A tyrosine on a helix of the target, an EF-hand domain-containing protein from Rhodotorula, lay in the middle of the site, with leucines and acidic residues around it. The binder was a nanobody of 117 residues, numbered sequentially rather than by an antibody scheme. All structures and outcomes here were computational predictions, and none was measured.

Target: MSDIDKTQVPETTEAAAPDAAPSVLLTEEGELSDKFYEILQTVFLKHAKFPESVADEQDPLKRAKAGSMGRTEMNAFAKATNGSDLPNDQWEELTTYLDVNDNTELTFKGFISLYSLQTENDEAETNKDLEHWGYDPKTLELVSRSTTEEKVEEKAE

Starting nanobody: EVQLVESGGGLVQPGGSLRLSCAASGGKYPVKLFGWFRQAPGKEREFVAAINSDIGKTAYADSVKGRFTISADNSKNTAYLQMNSLKPEDTAVYYCAKRYLRRPNDWGQGTLVTVSS

Computed backbone of the complex, before any changes:
């Protein structure tokens, strides 16, 4: 625990992207908007692992709540979003402060908290992740669909 | 901008206790992840304790485990550090922080704790 915190330099930096307009990501109270929550649920479902007890679960929220991201899943997630595995000190920091299960794996609640905290502190970083996942950060609508996006561009509706 | 105001520092004898407070205000959102750090003269600032106030999860430096307790009052957006069994080695300026995972913290101005006979 103490080693995790030695990587945090005690210096102040300015917020990267203050927004005067209401955020589409967070309410005024700092809770996730419904659209952002659903996107995070979709992303978590793509990257987490699941016990056999929910192998046939069709309710995405119930399935997500049973899922977890261990070190392997989190490395794959970090590689996909940031280009590299998650450093060991960052993994230890996340599992120290966020919700984890008995195996010290990040829960859906922990994943939600990760993005809630990131978005409060650096909305631009969250917008970059949203674009990576194929969403327009201003509307939260899915923009990059392999089949649907091509049909919309080619066919007037 | 978040403002963090520490209070409760002072002079105390070895074996004594102090309770520090950190009141957060001025931020767009309530602080969720508080930390306490300390800096003795001529030394680097070091981690003491942290709390995720949403879930009550805490972490402590080994040097203070069992003697210090961090807590939070979400209704006041305030964190506390109860410091028991104080030693001369605990003498430092204590800083409250809003913790940002993987990014630099926001810091208070500090409150001095002196443990001396």
């Amino acid at each position: 625990m103490s080693d995790i915190d030695k990587t945090q330099v005690p210096e102040t930096t300015e917020a990267a992207a203050p927004d005067a307009a209401p955020s589409v990501l967070l309410t005024e109270e700092g809770e996730l908007s419904d659209k952002f929550y659903e996107i995070l649920q979709t992303v978590f479902l793509k990257h987490a692992k699941f016990p056999e007890s929910v192998a046939d679960e069709q309710d995405p929220l119930k399935r997500a709540k049973a899922g977890s991201m261990g070190r392997t899943e989190m490395n794959a997630f970090a590689k996909a979003t940031n280009g590299s595995d998650l450093p060991n000190d960052q993994w230890e920091e996340l599992t120290t402060y966020l919700d984890v299960n008995d195996n010290t794996e990040l829960t859906f609640k922990g994943f939600i908290s990760l993005y809630s905290l990131q978005t409060e502190n650096d909305e631009a970083e969250t917008n970059k992740d949203l674009e990576h996942w194929g969403y327009d950060p201003k509307t939260l609508e899915l923009v990059s669909r392999s089949t649907t996006e091509e049909k919309v561009e080619e066919k007037a509706e | 901008e978040v403002q963090l105001v520490e209070s409760g520092g002072g002079l105390v004898q070895p074996g004594g206790s102090l309770r520090l407070s950190c009141a957060a205000s001025g931020g767009k959102y309530p602080v969720k992840l508080f930390g306490w750090f300390r800096q003795a003269p001529g030394k680097e600032r070091e981690f003491v304790a942290a709390i995720n106030s949403d879930i009550g999860k805490t972490a402590y430096a080994d040097s203070v485990k069992g003697r210090f307790t961090i807590s939070a009052d979400n209704s006041k957006n305030t964190a506390y550090l109860q410091m028991n069994s104080l030693k001369p080695e605990d003498t430092a300026v204590y800083y409250c922080a809003k913790r940002y995972l993987r990014r630099p913290n926001d810091w208070g101005q500090g409150t001095l704790v002196t443990v001396s006979s």

The first candidate was A50->Y + K98->S + R102->S. In CDR2, A50 lay against the target's Y97. In CDR3, K98 grazed target E120 and N121, while R102 touched Q90 and hydrogen-bonded to Q118. The modelled interface deteriorated. Y50 bonded to the backbone of target T96 and Y97, but the pose shifted and the serines made almost no contact, perhaps being too short.

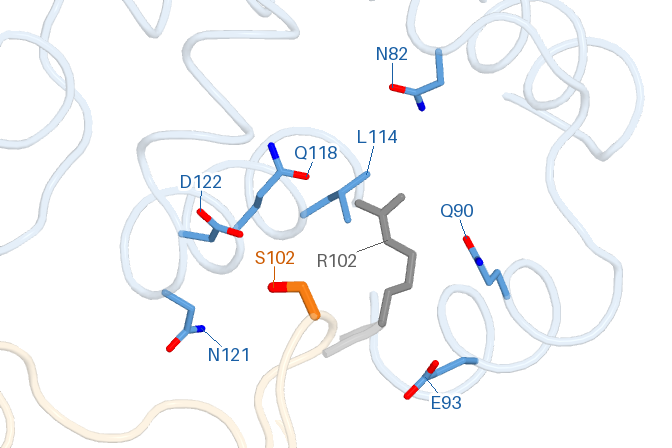
R102->S near target Q90, Q118 and N121, with the old side chain gray, the new one orange and target residues blue, as in every close-up. Each close-up shows one of several predicted models, with close polar atoms joined by dashes; the text counts only contacts that most of the models share.

K57->H changed a CDR2 lysine that rested on target T96 and Y97 and hydrogen-bonded to the backbone of T95, T96 and L98. The predicted effect was strongly negative. Histidine kept only the L98 bond and settled against L98 and D99 in a shifted pose. A short, rigid ring probably could not replace a flexible amine reaching the carbonyls at a helix end.

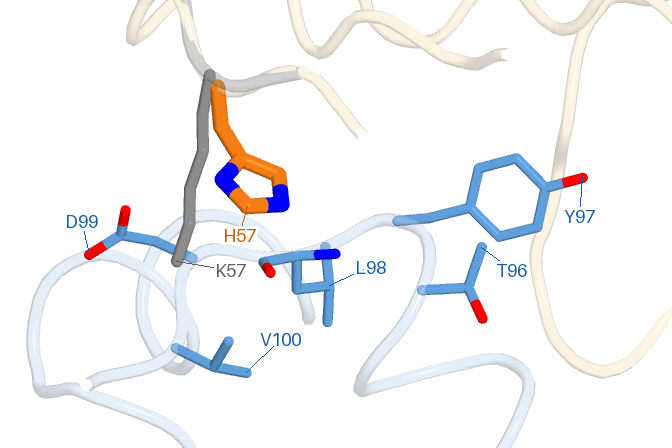
K57->H beside target T96 to V100, with the old binder laid onto the new pose.

T58->H + P104->R + D106->Y altered one CDR2 and two CDR3 residues, none in steady contact with the target. The modelled interface deteriorated. The replacements made no lasting contact either, though the pose moved. An indirect effect on loop shape was possible, but the contacts gave no clear explanation.

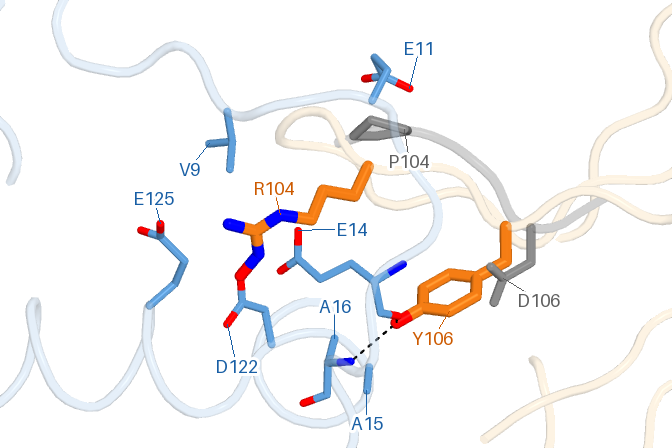
P104->R + D106->Y with target residues including E11, E14, D122 and E125.

In L33->Q + Y100->K, the CDR1 leucine had leaned on target Y97 and the CDR3 tyrosine on target N121. The predicted effect was strongly negative, and no reliable binding arrangement emerged. Losing hydrophobic surface on two loops may have been responsible.

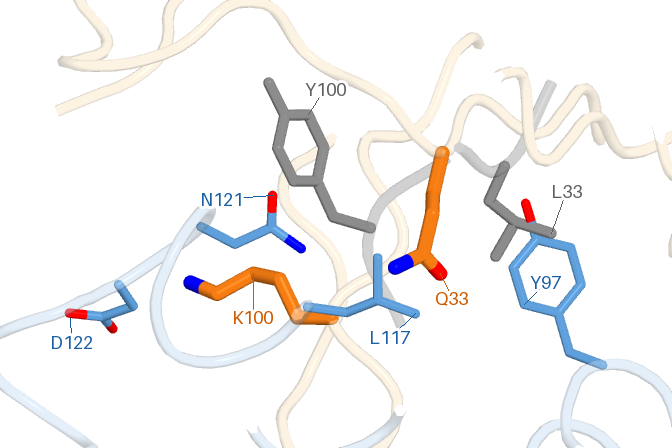
L33->Q + Y100->K with target Y97, L117, N121 and D122.

Y29->R + N52->D + L101->D involved all three CDRs. Y29 covered target L26, E28 to G30 and E120; N52 bonded to the backbone of target Y97; and L101 nestled among target E93, L94, Y97, L98 and L117. The modelled interface deteriorated sharply, leaving the nanobody's placement uncertain. A carboxylate in that largely hydrophobic pocket was a plausible cause, though it was not tested alone.

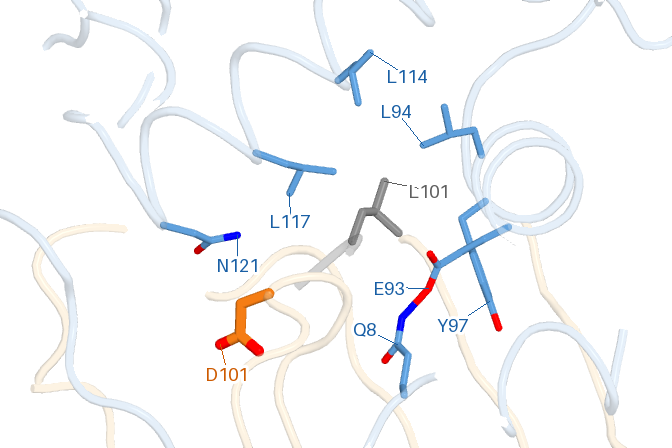
L101->D among target E93, L94, Y97, L114 and L117, with the variant laid onto the earlier design's pose.

I55->V trimmed a CDR2 side chain touching target D99 and K109. The predicted effect was neutral. Valine kept both contacts despite a shift in pose, so the extra carbon seemed dispensable. The starting design remained the running best.

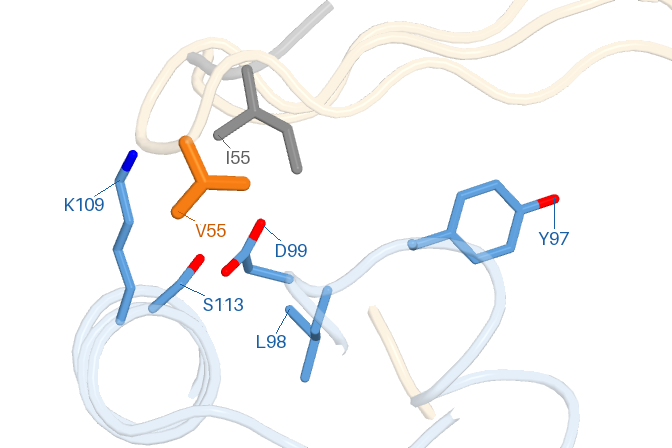
I55->V beside target L98, D99 and K109.

R99->G + R102->L replaced two CDR3 arginines. R99 formed a salt bridge with target E93 and both touched and hydrogen-bonded to Y97, while R102 reached target Q90 and Q118. The modelled interface held about level, and the pair was not kept. G99 lost steady contact, but L102 moved onto target E93 and Y97, and the nanobody's N52 gained a bond to target S113. These gains may have offset the losses.

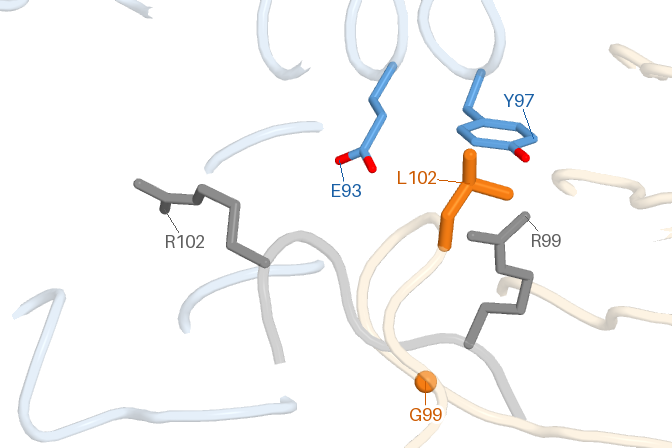
R99->G + R102->L at target E93 and Y97, with the old binder laid onto the new pose.

R99->S + Y100->D changed the same arginine at target E93 and Y97, along with the tyrosine on target N121. The predicted effect was positive, making this the running best. S99 hydrogen-bonded to E93 and still touched Y97, while D100 bonded to N121. As the pose shifted, the backbone of the nanobody's F34 and G35 gained hydrogen bonds to target Y97, suggesting that a smaller residue 99 made room for the ring.

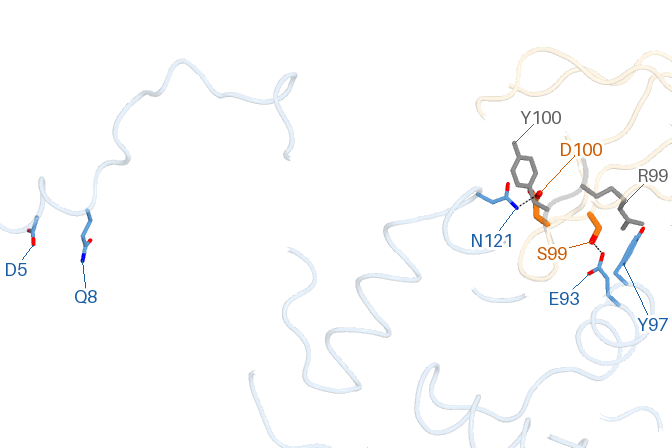
R99->S + Y100->D with target E93, Y97 and N121.

D100->Y then restored the tyrosine in place of the aspartate bonded to target N121. The modelled interface improved, and this became the running best. Y100 touched N121 without the hydrogen bond, while the nanobody's R102 regained target Q90 and its R103 regained a salt bridge to target D122. A neutral ring probably suited this acidic neighbourhood better. With R99->S now the only difference from the start, the earlier gain could be assigned to it.

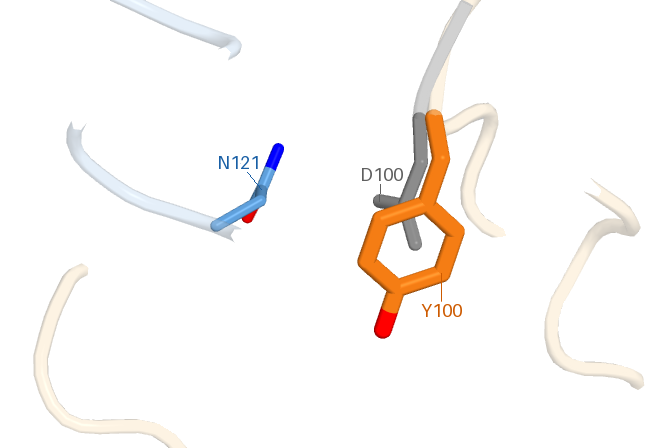
D100->Y beside target N121.

F34->M + I55->V changed the CDR1 residue whose backbone bonded to target Y97 and the isoleucine on target D99. The predicted effect was strongly negative. M34 only brushed Y97, and V55 touched target K109 instead of D99. Since valine had been harmless earlier, methionine was the likelier cause, perhaps because an aromatic ring supported the nanobody's loops.

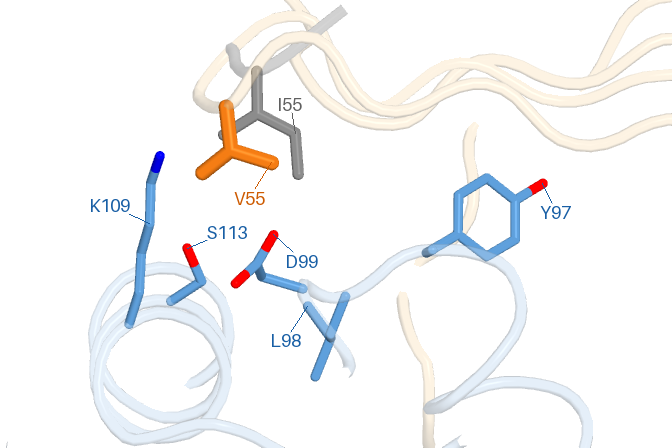
I55->V with target Y97, D99 and K109.

F34->Y + I55->V + S99->M revisited those two positions and also replaced the serine that bonded to target E93 and touched Y97. The modelled interface improved, and all three were carried forward. Y34 had no steady contact, M99 just grazed Y97, and V55 touched target D99 and K109. In the shifted pose, the nanobody's Y29 gained target E28 and E29 and its K32 bonded to the backbone of target G30, though its K57 lost two hydrogen bonds. The benefit seemed indirect and could not be traced to one substitution.

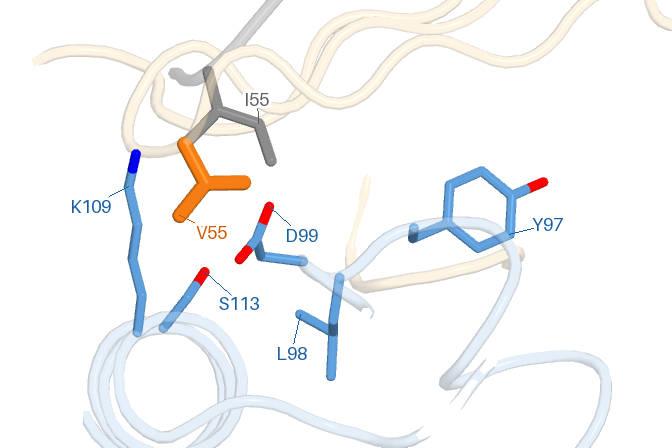
I55->V with target L98, D99, K109 and S113.

Next came L33->V + N52->M. L33 lay on target Y97 and L117, while N52 hydrogen-bonded to target S113 and the Y97 backbone. The predicted effect was negative. Valine kept both contacts, whereas methionine touched L117 and made neither bond, which pointed to the missing amide as the likelier cost.

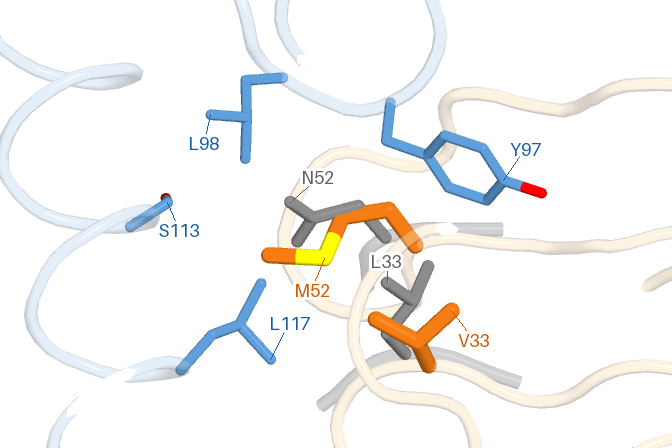
L33->V + N52->M among target Y97, L98, S113 and L117.

N52->R + A59->V + Y100->D changed that asparagine again, a CDR2 alanine grazing target T96, and the tyrosine now spread across target L117, Q118 and N121. The modelled interface deteriorated badly. R52 kept the Y97 backbone bond but lost S113, V59 met target T96 and Y97, and D100 retained only N121. The pose shifted, and the nanobody's K98 lost its salt bridge to target E120. Aspartate had already trailed tyrosine at position 100, so it probably contributed.

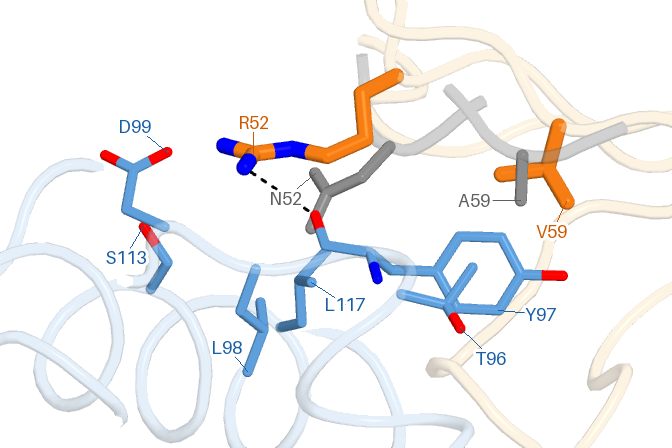
N52->R + A59->V near target T96, Y97, S113 and L117.

In Y29->K + V55->I + R102->N, the tyrosine had covered the target's L26 to G30 loop and E120, the valine had touched target D99 and K109, and the arginine had formed salt bridges with target D89 and E93. The predicted effect was negative. K29 retained only G30, I55 added target L98, and N102 stayed on target E93 and Y97 without the salt bridges. The nanobody's K32 also lost its bridge to target E120. Reduced loop coverage and fewer charge pairs were both plausible causes.

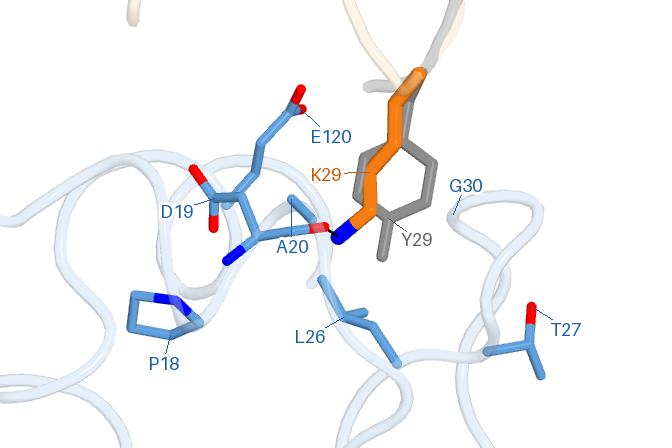
Y29->K near target L26, T27, G30 and E120, with the old binder laid onto the new pose.

L101->I swapped the CDR3 leucine against target E93, Y97 and L98 for its isomer. The modelled interface deteriorated sharply. Isoleucine touched E93, L94 and L114 but left Y97 and L98, and the nanobody's K98 and Y100 lost target E120 and L117, respectively. Branching nearer the backbone probably spoiled the fit, even with hydrophobicity preserved.

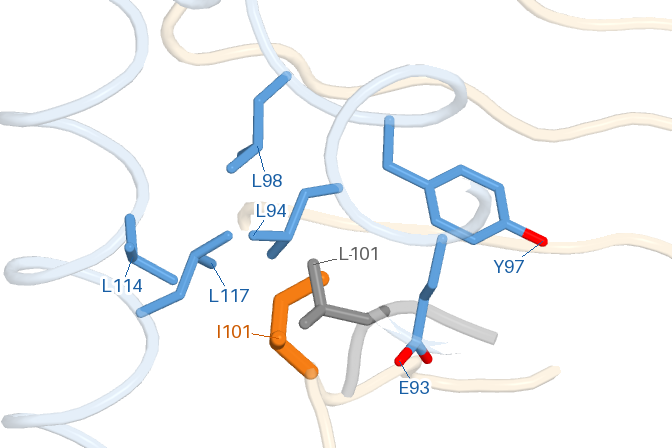
L101->I among target E93, L94, Y97, L98, L114 and L117.

The best design overall carried F34->Y + I55->V + R99->M relative to the start. Its interface was confidently modelled and predicted to be far better than the original.

Final nanobody: EVQLVESGGGLVQPGGSLRLSCAASGGKYPVKLYGWFRQAPGKEREFVAAINSDVGKTAYADSVKGRFTISADNSKNTAYLQMNSLKPEDTAVYYCAKMYLRRPNDWGQGTLVTVSS

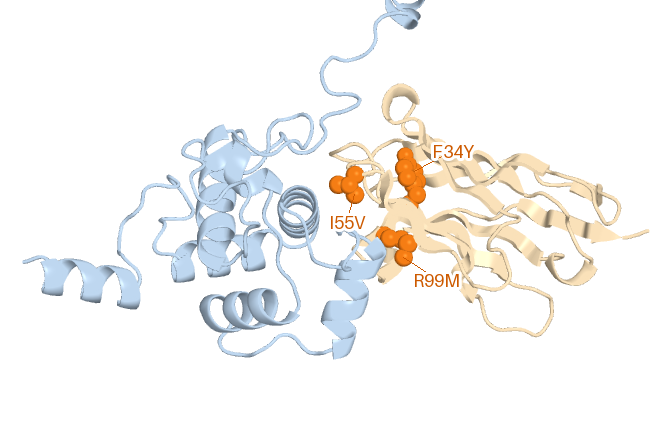
The final complex, with the target pale blue, the binder pale orange and side chains that differ from the start as orange spheres.

The predictions favored a binder that surrounded target Y97, using L33, A50, N52, K57 and L101. Single substitutions gave the clearest preferences: leucine over isoleucine at 101, lysine over histidine at 57, tyrosine over aspartate at 100, and serine over arginine at 99, where methionine also served in the final combination. Evidence from combined substitutions, which was weaker, favored an aromatic residue at 34, tyrosine at 29 against the target's loop, and asparagine at 52 for target S113 and the Y97 backbone. Position 55 accepted valine or isoleucine. At the acidic rim, the best model paired the nanobody's K32 and K98 with target E120, and its R102 with target D89 and E93. The predictions argued against adding negative charge at 100 or 101, and against assuming that residues without direct contacts could be changed freely.